Scientist: One helical tyrosine on our target, restriction endonuclease subunit S from Escherichia coli, meets an alanine, a lysine and an aspartate of the starting minibinder.

The target is VKRLKLGELCVIGDGLHGTPEYDANGDYFFINGNNLGYQKISFNDNTKKVNDSMFKKHGIHFDPINTVFLSINGTIGNVSFYNNEKIVLGKSVAYFKIKSPELHTRYLFYFLQTNYAKQYFENQKTGSTIKNLGLKSLRAFEVPIPSY

The minibinder, our first reference, is GFTDRSERRIRRFVFRGARNFQEALDLAIALFKAEMDDVPASGSERVARFFLRLAREIARRARRDGTFSRRLARRVRRFRRGIRRAARRARRAQ

Colleague: That is target Tyr110, facing the binder's second helix. All structures and binding effects here are predictions and may be mistaken.

Scientist: What about glycine in place of binder Lys33, which rests against that tyrosine?

Colleague: It is predicted to boost binding greatly, and becomes the reference. Glycine only grazes the ring, while binder Ala30 gains target Phe111. Losing the side chain probably lets the helix settle closer.

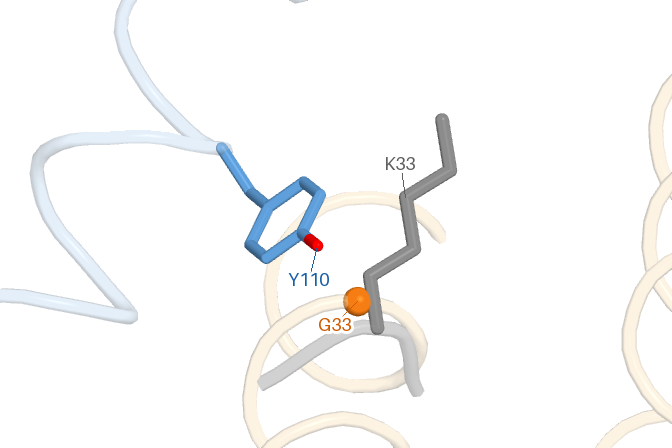
Glycine in place of Lys33 beside target Tyr110, with the old side chain gray, the new residue orange and the target blue. These views use one predicted model apiece and draw its polar contacts as dashes; the text counts only contacts that most of the models share.

Scientist: And tyrosine in place of Arg9, which contacts target Tyr148?

Colleague: That is predicted to be very damaging. The tyrosine keeps that contact and hydrogen-bonds to the backbone of target Ser147, so the contacts leave the loss unexplained.

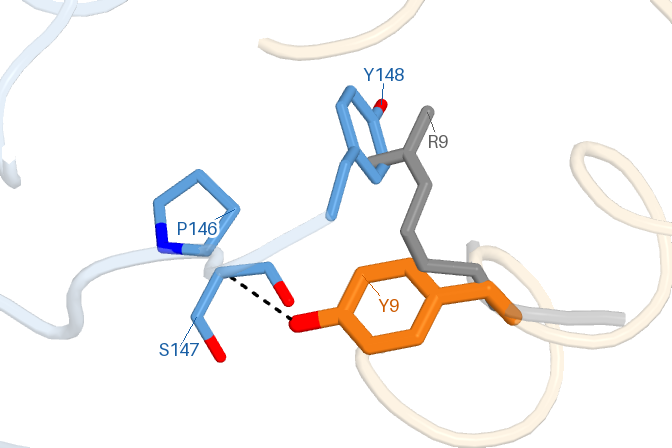
Tyrosine in place of Arg9, with target Pro146, Ser147 and Tyr148.

Scientist: Arg75, on the binder's fourth helix, lies against target Asn115. Phenylalanine there?

Colleague: The mutation is predicted to impair binding. The ring hardly reaches Asn115, which hydrogen-bonds to binder Arg71 instead. This polar spot may suit a flexible, polar neighbor better.

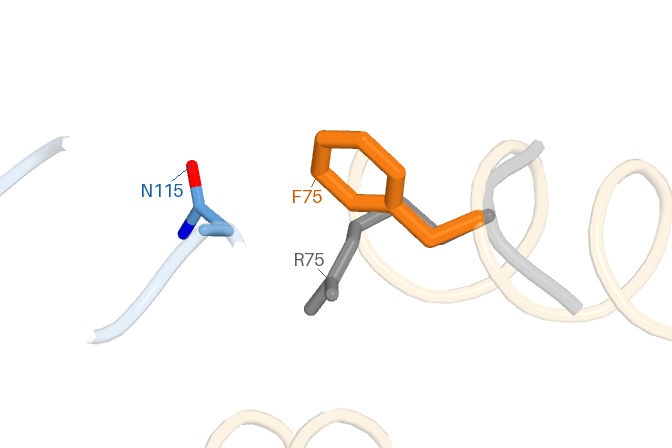
Phenylalanine in place of Arg75, with target Asn115.

Scientist: Binder Asp26 touches target Thr114, Asn115 and Tyr116, hydrogen-bonding to the backbone of the latter two. What does threonine do?

Colleague: It is predicted to be highly deleterious, with no reliable docking. A carboxylate is well suited to accepting backbone hydrogen bonds, and threonine's hydroxyl is probably a poor substitute.

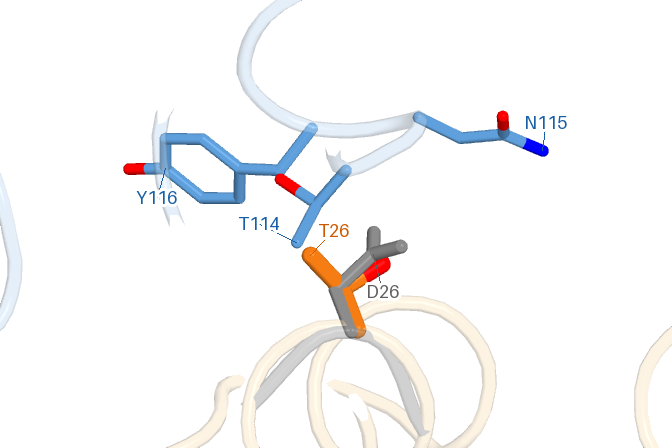
Threonine in place of Asp26, overlaid on the reference pose, with target Thr114, Asn115 and Tyr116.

Scientist: Valine in place of Gly33, which just brushes target Tyr110?

Colleague: That is predicted to diminish binding sharply. No convincing complex emerges, plausibly because a branched side chain crowds the tyrosine.

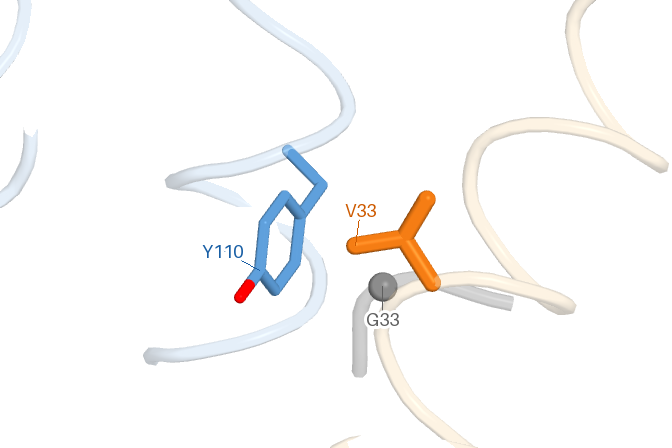
Valine in place of Gly33, with target Tyr110.

Scientist: Consider lysine in place of both Arg19 and Gly33, with glutamate in place of Asp38. The originals respectively touch target Arg3, skim Tyr110 and form a salt bridge with Arg106.

Colleague: Together they are predicted to be very damaging. Lys19 leaves a positive charge near Arg3, and Glu38 keeps the bridge. Lys33 leans on Tyr110 again and binder Ala30 loses target Phe111, making bulk at 33 a suspect, though this variant doesn't isolate it.

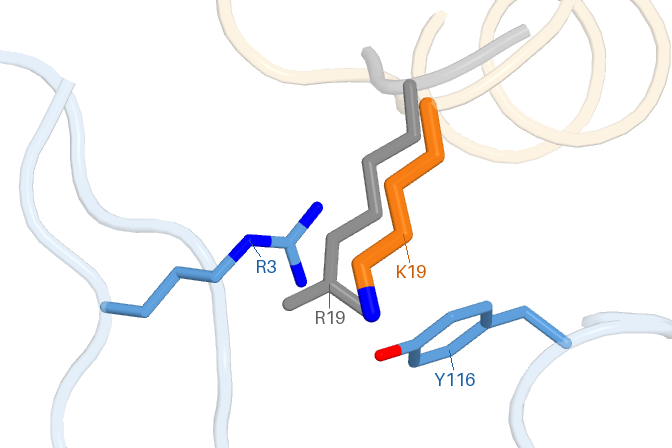
Lysine in place of Arg19, with target Arg3 and Tyr116.

Scientist: How about tryptophan in place of Asp37, which sits against target Arg106 and hydrogen-bonds to Tyr110?

Colleague: It is predicted to impair binding severely. The ring touches Arg106 and reaches target Phe81 but gives up Tyr110. The added surface apparently cannot replace a hydrogen bond and a negative charge beside arginine.

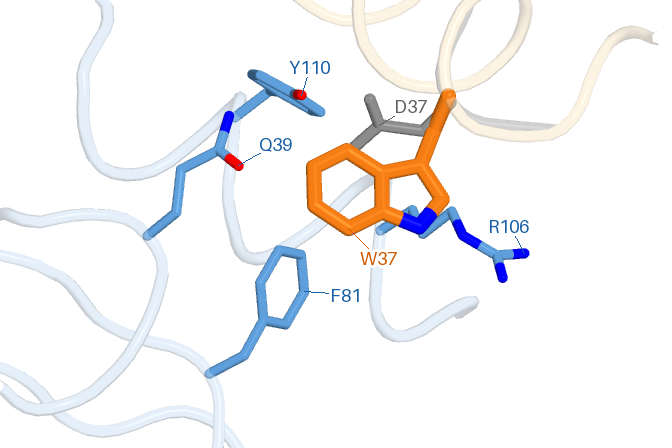
Tryptophan in place of Asp37, with target Phe81, Arg106 and Tyr110.

Scientist: Take glutamine in place of Glu23, valine in place of Glu35 and glutamate in place of Asp38. Glu23 pairs with target Arg3 and touches Tyr116, Glu35 has no steady partner, and Asp38 pairs with target Arg106.

Colleague: This variant is predicted to be beneficial, and becomes the reference. Both salt bridges go, although Gln23 still touches Tyr116 and Glu38 touches Arg106. Val35 and binder Leu31 now meet target Tyr148, and binder Ala34 gains target Tyr107. Better nonpolar packing may explain it, but no single mutation can take the credit.

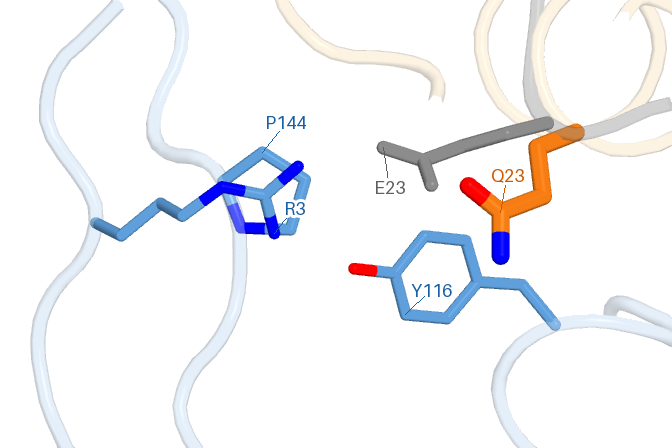
Glutamine in place of Glu23, with target Arg3, Tyr116 and Pro144.

Scientist: Asp37 now has a salt bridge to target Arg106 alongside its hydrogen bond to Tyr110. Methionine in its place?

Colleague: That is predicted to be deleterious. Methionine touches both residues and target Phe81, but forms neither polar bond. As with tryptophan, nonpolar contact seems insufficient.

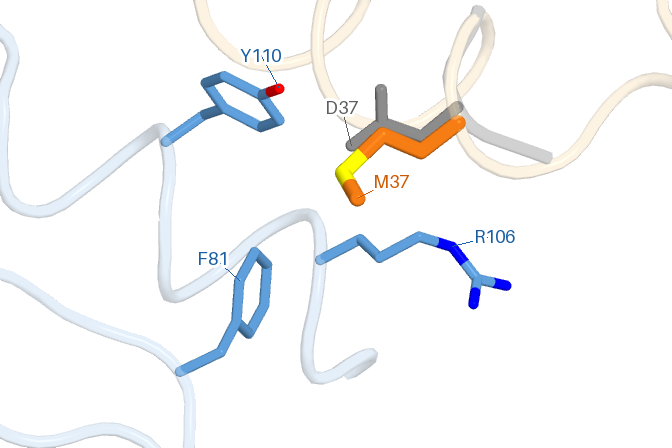
Methionine in place of Asp37, with target Phe81, Arg106 and Tyr110.

Scientist: And phenylalanine in place of Leu27, which nestles against target Phe111 and Pro144?

Colleague: It is predicted to be tolerated, with no clear gain, so the reference stays. The ring keeps both partners and adds target Tyr116, while binder Phe13 loses target Tyr107. This hydrophobic patch seems to accept either side chain.

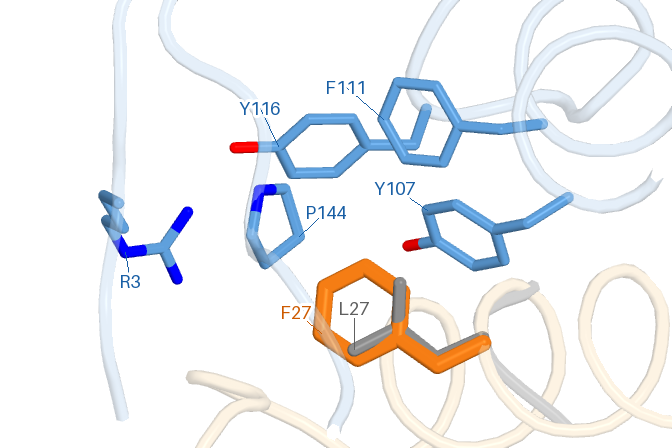
Phenylalanine in place of Leu27, with target Phe111, Tyr116 and Pro144.

Scientist: What of leucine in place of Phe13, phenylalanine in place of Asp26 and tyrosine in place of Ala34? Phe13 covers target Val1, Tyr107 and Pro144 through Pro146. Asp26 holds the target backbone, and Ala34 meets target Arg106 and Tyr107.

Colleague: The combination is predicted to diminish binding drastically, and its placement is uncertain. Losing Asp26's hydrogen bonds could suffice, but a smaller residue at 13 or a bulkier one at 34 may contribute.

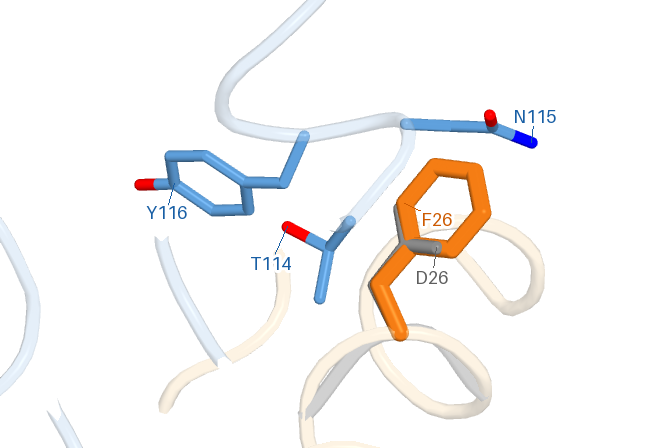
Phenylalanine in place of Asp26, overlaid on the reference pose, with target Thr114, Asn115 and Tyr116.

Scientist: Suppose we have leucine in place of Arg16, tyrosine in place of Ala30 and glutamate in place of Val35. The originals respectively graze target Val1, fit against Tyr107, Tyr110 and Phe111, and touch Tyr148.

Colleague: That is predicted to be highly deleterious. The binder docks differently, with Leu16 by target Arg106 and Tyr110, Tyr30 hydrogen-bonding to target Tyr116, and Glu35 to target Asn115. Perhaps tyrosine cannot fit alanine's niche, though the mutations' effects are inseparable.

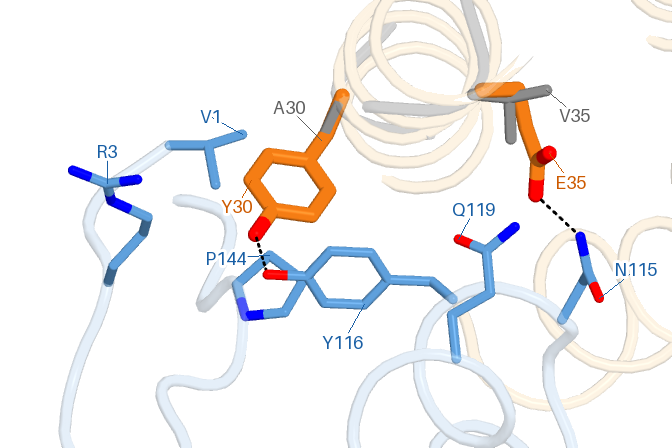
Tyrosine in place of Ala30 and glutamate in place of Val35, with the old binder overlaid on the new pose, near target Arg3, Asn115, Tyr116 and Pro144.

Scientist: How about phenylalanine in place of Ile10, leucine in place of Gln23 and isoleucine in place of Gly33? The originals respectively skim target Tyr148, contact Tyr116 and brush Tyr110.

Colleague: They are predicted to impair binding greatly. Each new side chain rests on its tyrosine, yet binder Ala30 loses target Phe111 and binder Leu31 loses target Tyr107. That fits bulk at 33 propping the helix away, without proving it.

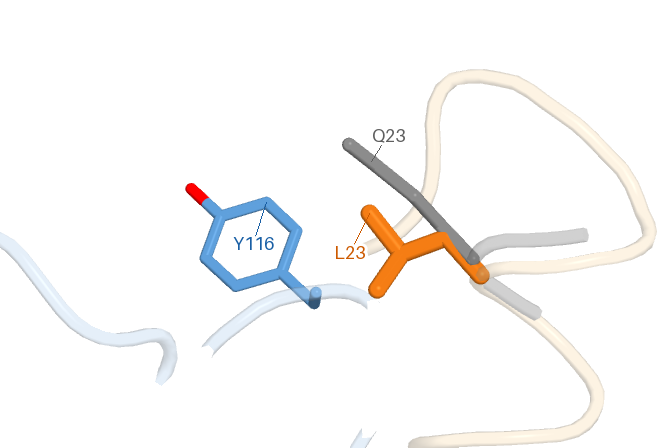
Leucine in place of Gln23, with target Tyr116.

Scientist: And tryptophan in place of Leu27, isoleucine in place of Ala30 and valine in place of Asp37? Leu27 meets target Phe111 and Pro144, Ala30 the target's aromatic cluster, and Asp37 target Arg106 and Tyr110.

Colleague: This variant is predicted to be very damaging, and finds no dependable binding position. Crowding and the loss of Asp37's polar bonds are both plausible causes.

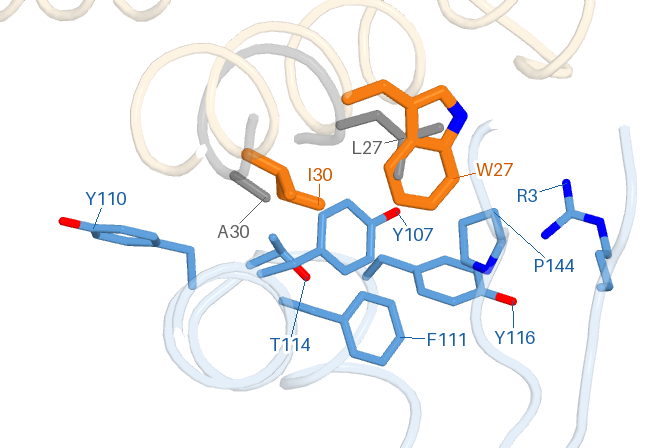
Isoleucine in place of Ala30 and tryptophan in place of Leu27, with target Tyr107, Tyr110, Phe111 and Pro144.

Scientist: What about glutamate in place of Asp26, which hydrogen-bonds to the backbone of target Asn115 and Tyr116?

Colleague: It is predicted to be neutral, leaving the reference unchanged. Glutamate loses the Tyr116 bond but hydrogen-bonds to both the backbone and side chain of Asn115. Keeping a carboxylate probably distinguishes it from threonine.

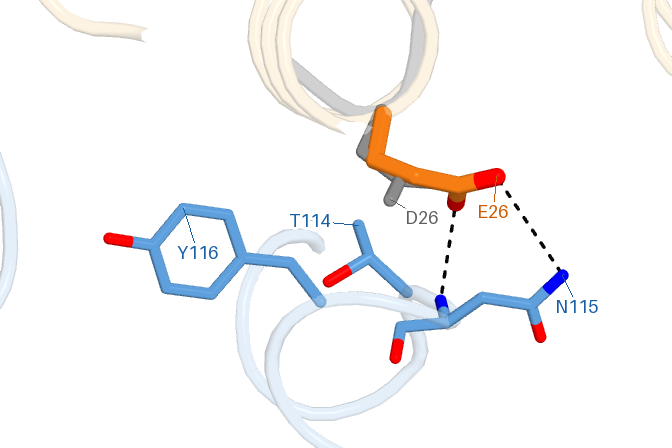
Glutamate in place of Asp26, with target Thr114, Asn115 and Tyr116.

Scientist: Consider leucine in place of Gly17, proline in place of Ala34 and phenylalanine in place of Glu38. Gly17's backbone hydrogen-bonds to target Arg3, Ala34 touches target Arg106 and Tyr107, and Glu38 also touches Arg106.

Colleague: Together they are predicted to diminish binding severely, with no trustworthy arrangement. Proline may disrupt the main binding helix, though either companion could also matter.

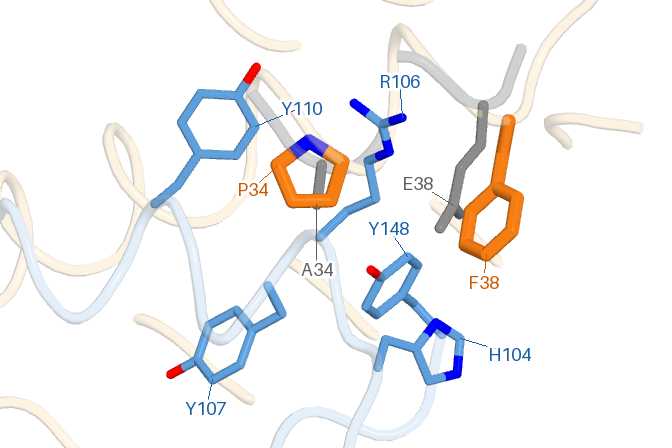
Proline in place of Ala34 and phenylalanine in place of Glu38, overlaid on the reference pose, with target Arg106, Tyr107 and Tyr148.

Scientist: Which design comes out best?

Colleague: The one carrying Gln23, Gly33, Val35 and Glu38. It is predicted to improve binding greatly over the start, with a confidently modelled interface.

Its sequence is GFTDRSERRIRRFVFRGARNFQQALDLAIALFGAVMDEVPASGSERVARFFLRLAREIARRARRDGTFSRRLARRVRRFRRGIRRAARRARRAQ

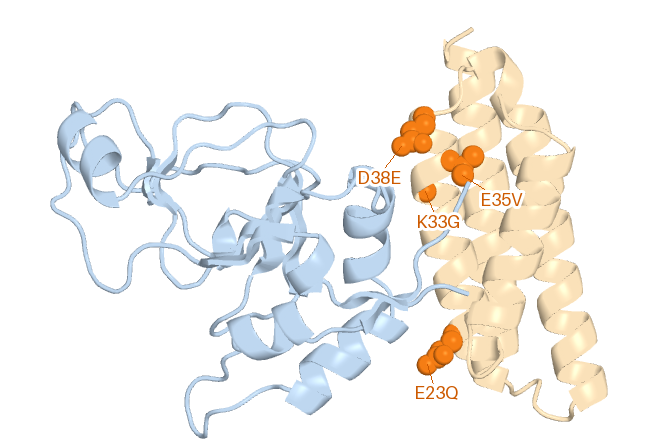
The final complex, with the target pale blue, the binder pale orange and side chains differing from the start as orange spheres.

Scientist: So what does this target want?

Colleague: The predictions favor a close-fitting helix with two acidic anchors: aspartate or glutamate at binder position 26 for the target backbone around Asn115, and Asp37 for target Arg106 and Tyr110. Between them, they favor glycine at 33 and leucine or phenylalanine at 27, against target Phe111 and Pro144.

Binder Phe13, Leu31 and Val35 cover the nonpolar stretch from target Pro144 to Tyr148, while Ala30 and Ala34 fit against the target helix, though none is varied alone. The predictions argue against bulk at 33, aromatic rings at 9 or 75, and trading either anchor's carboxylate for extra nonpolar contact.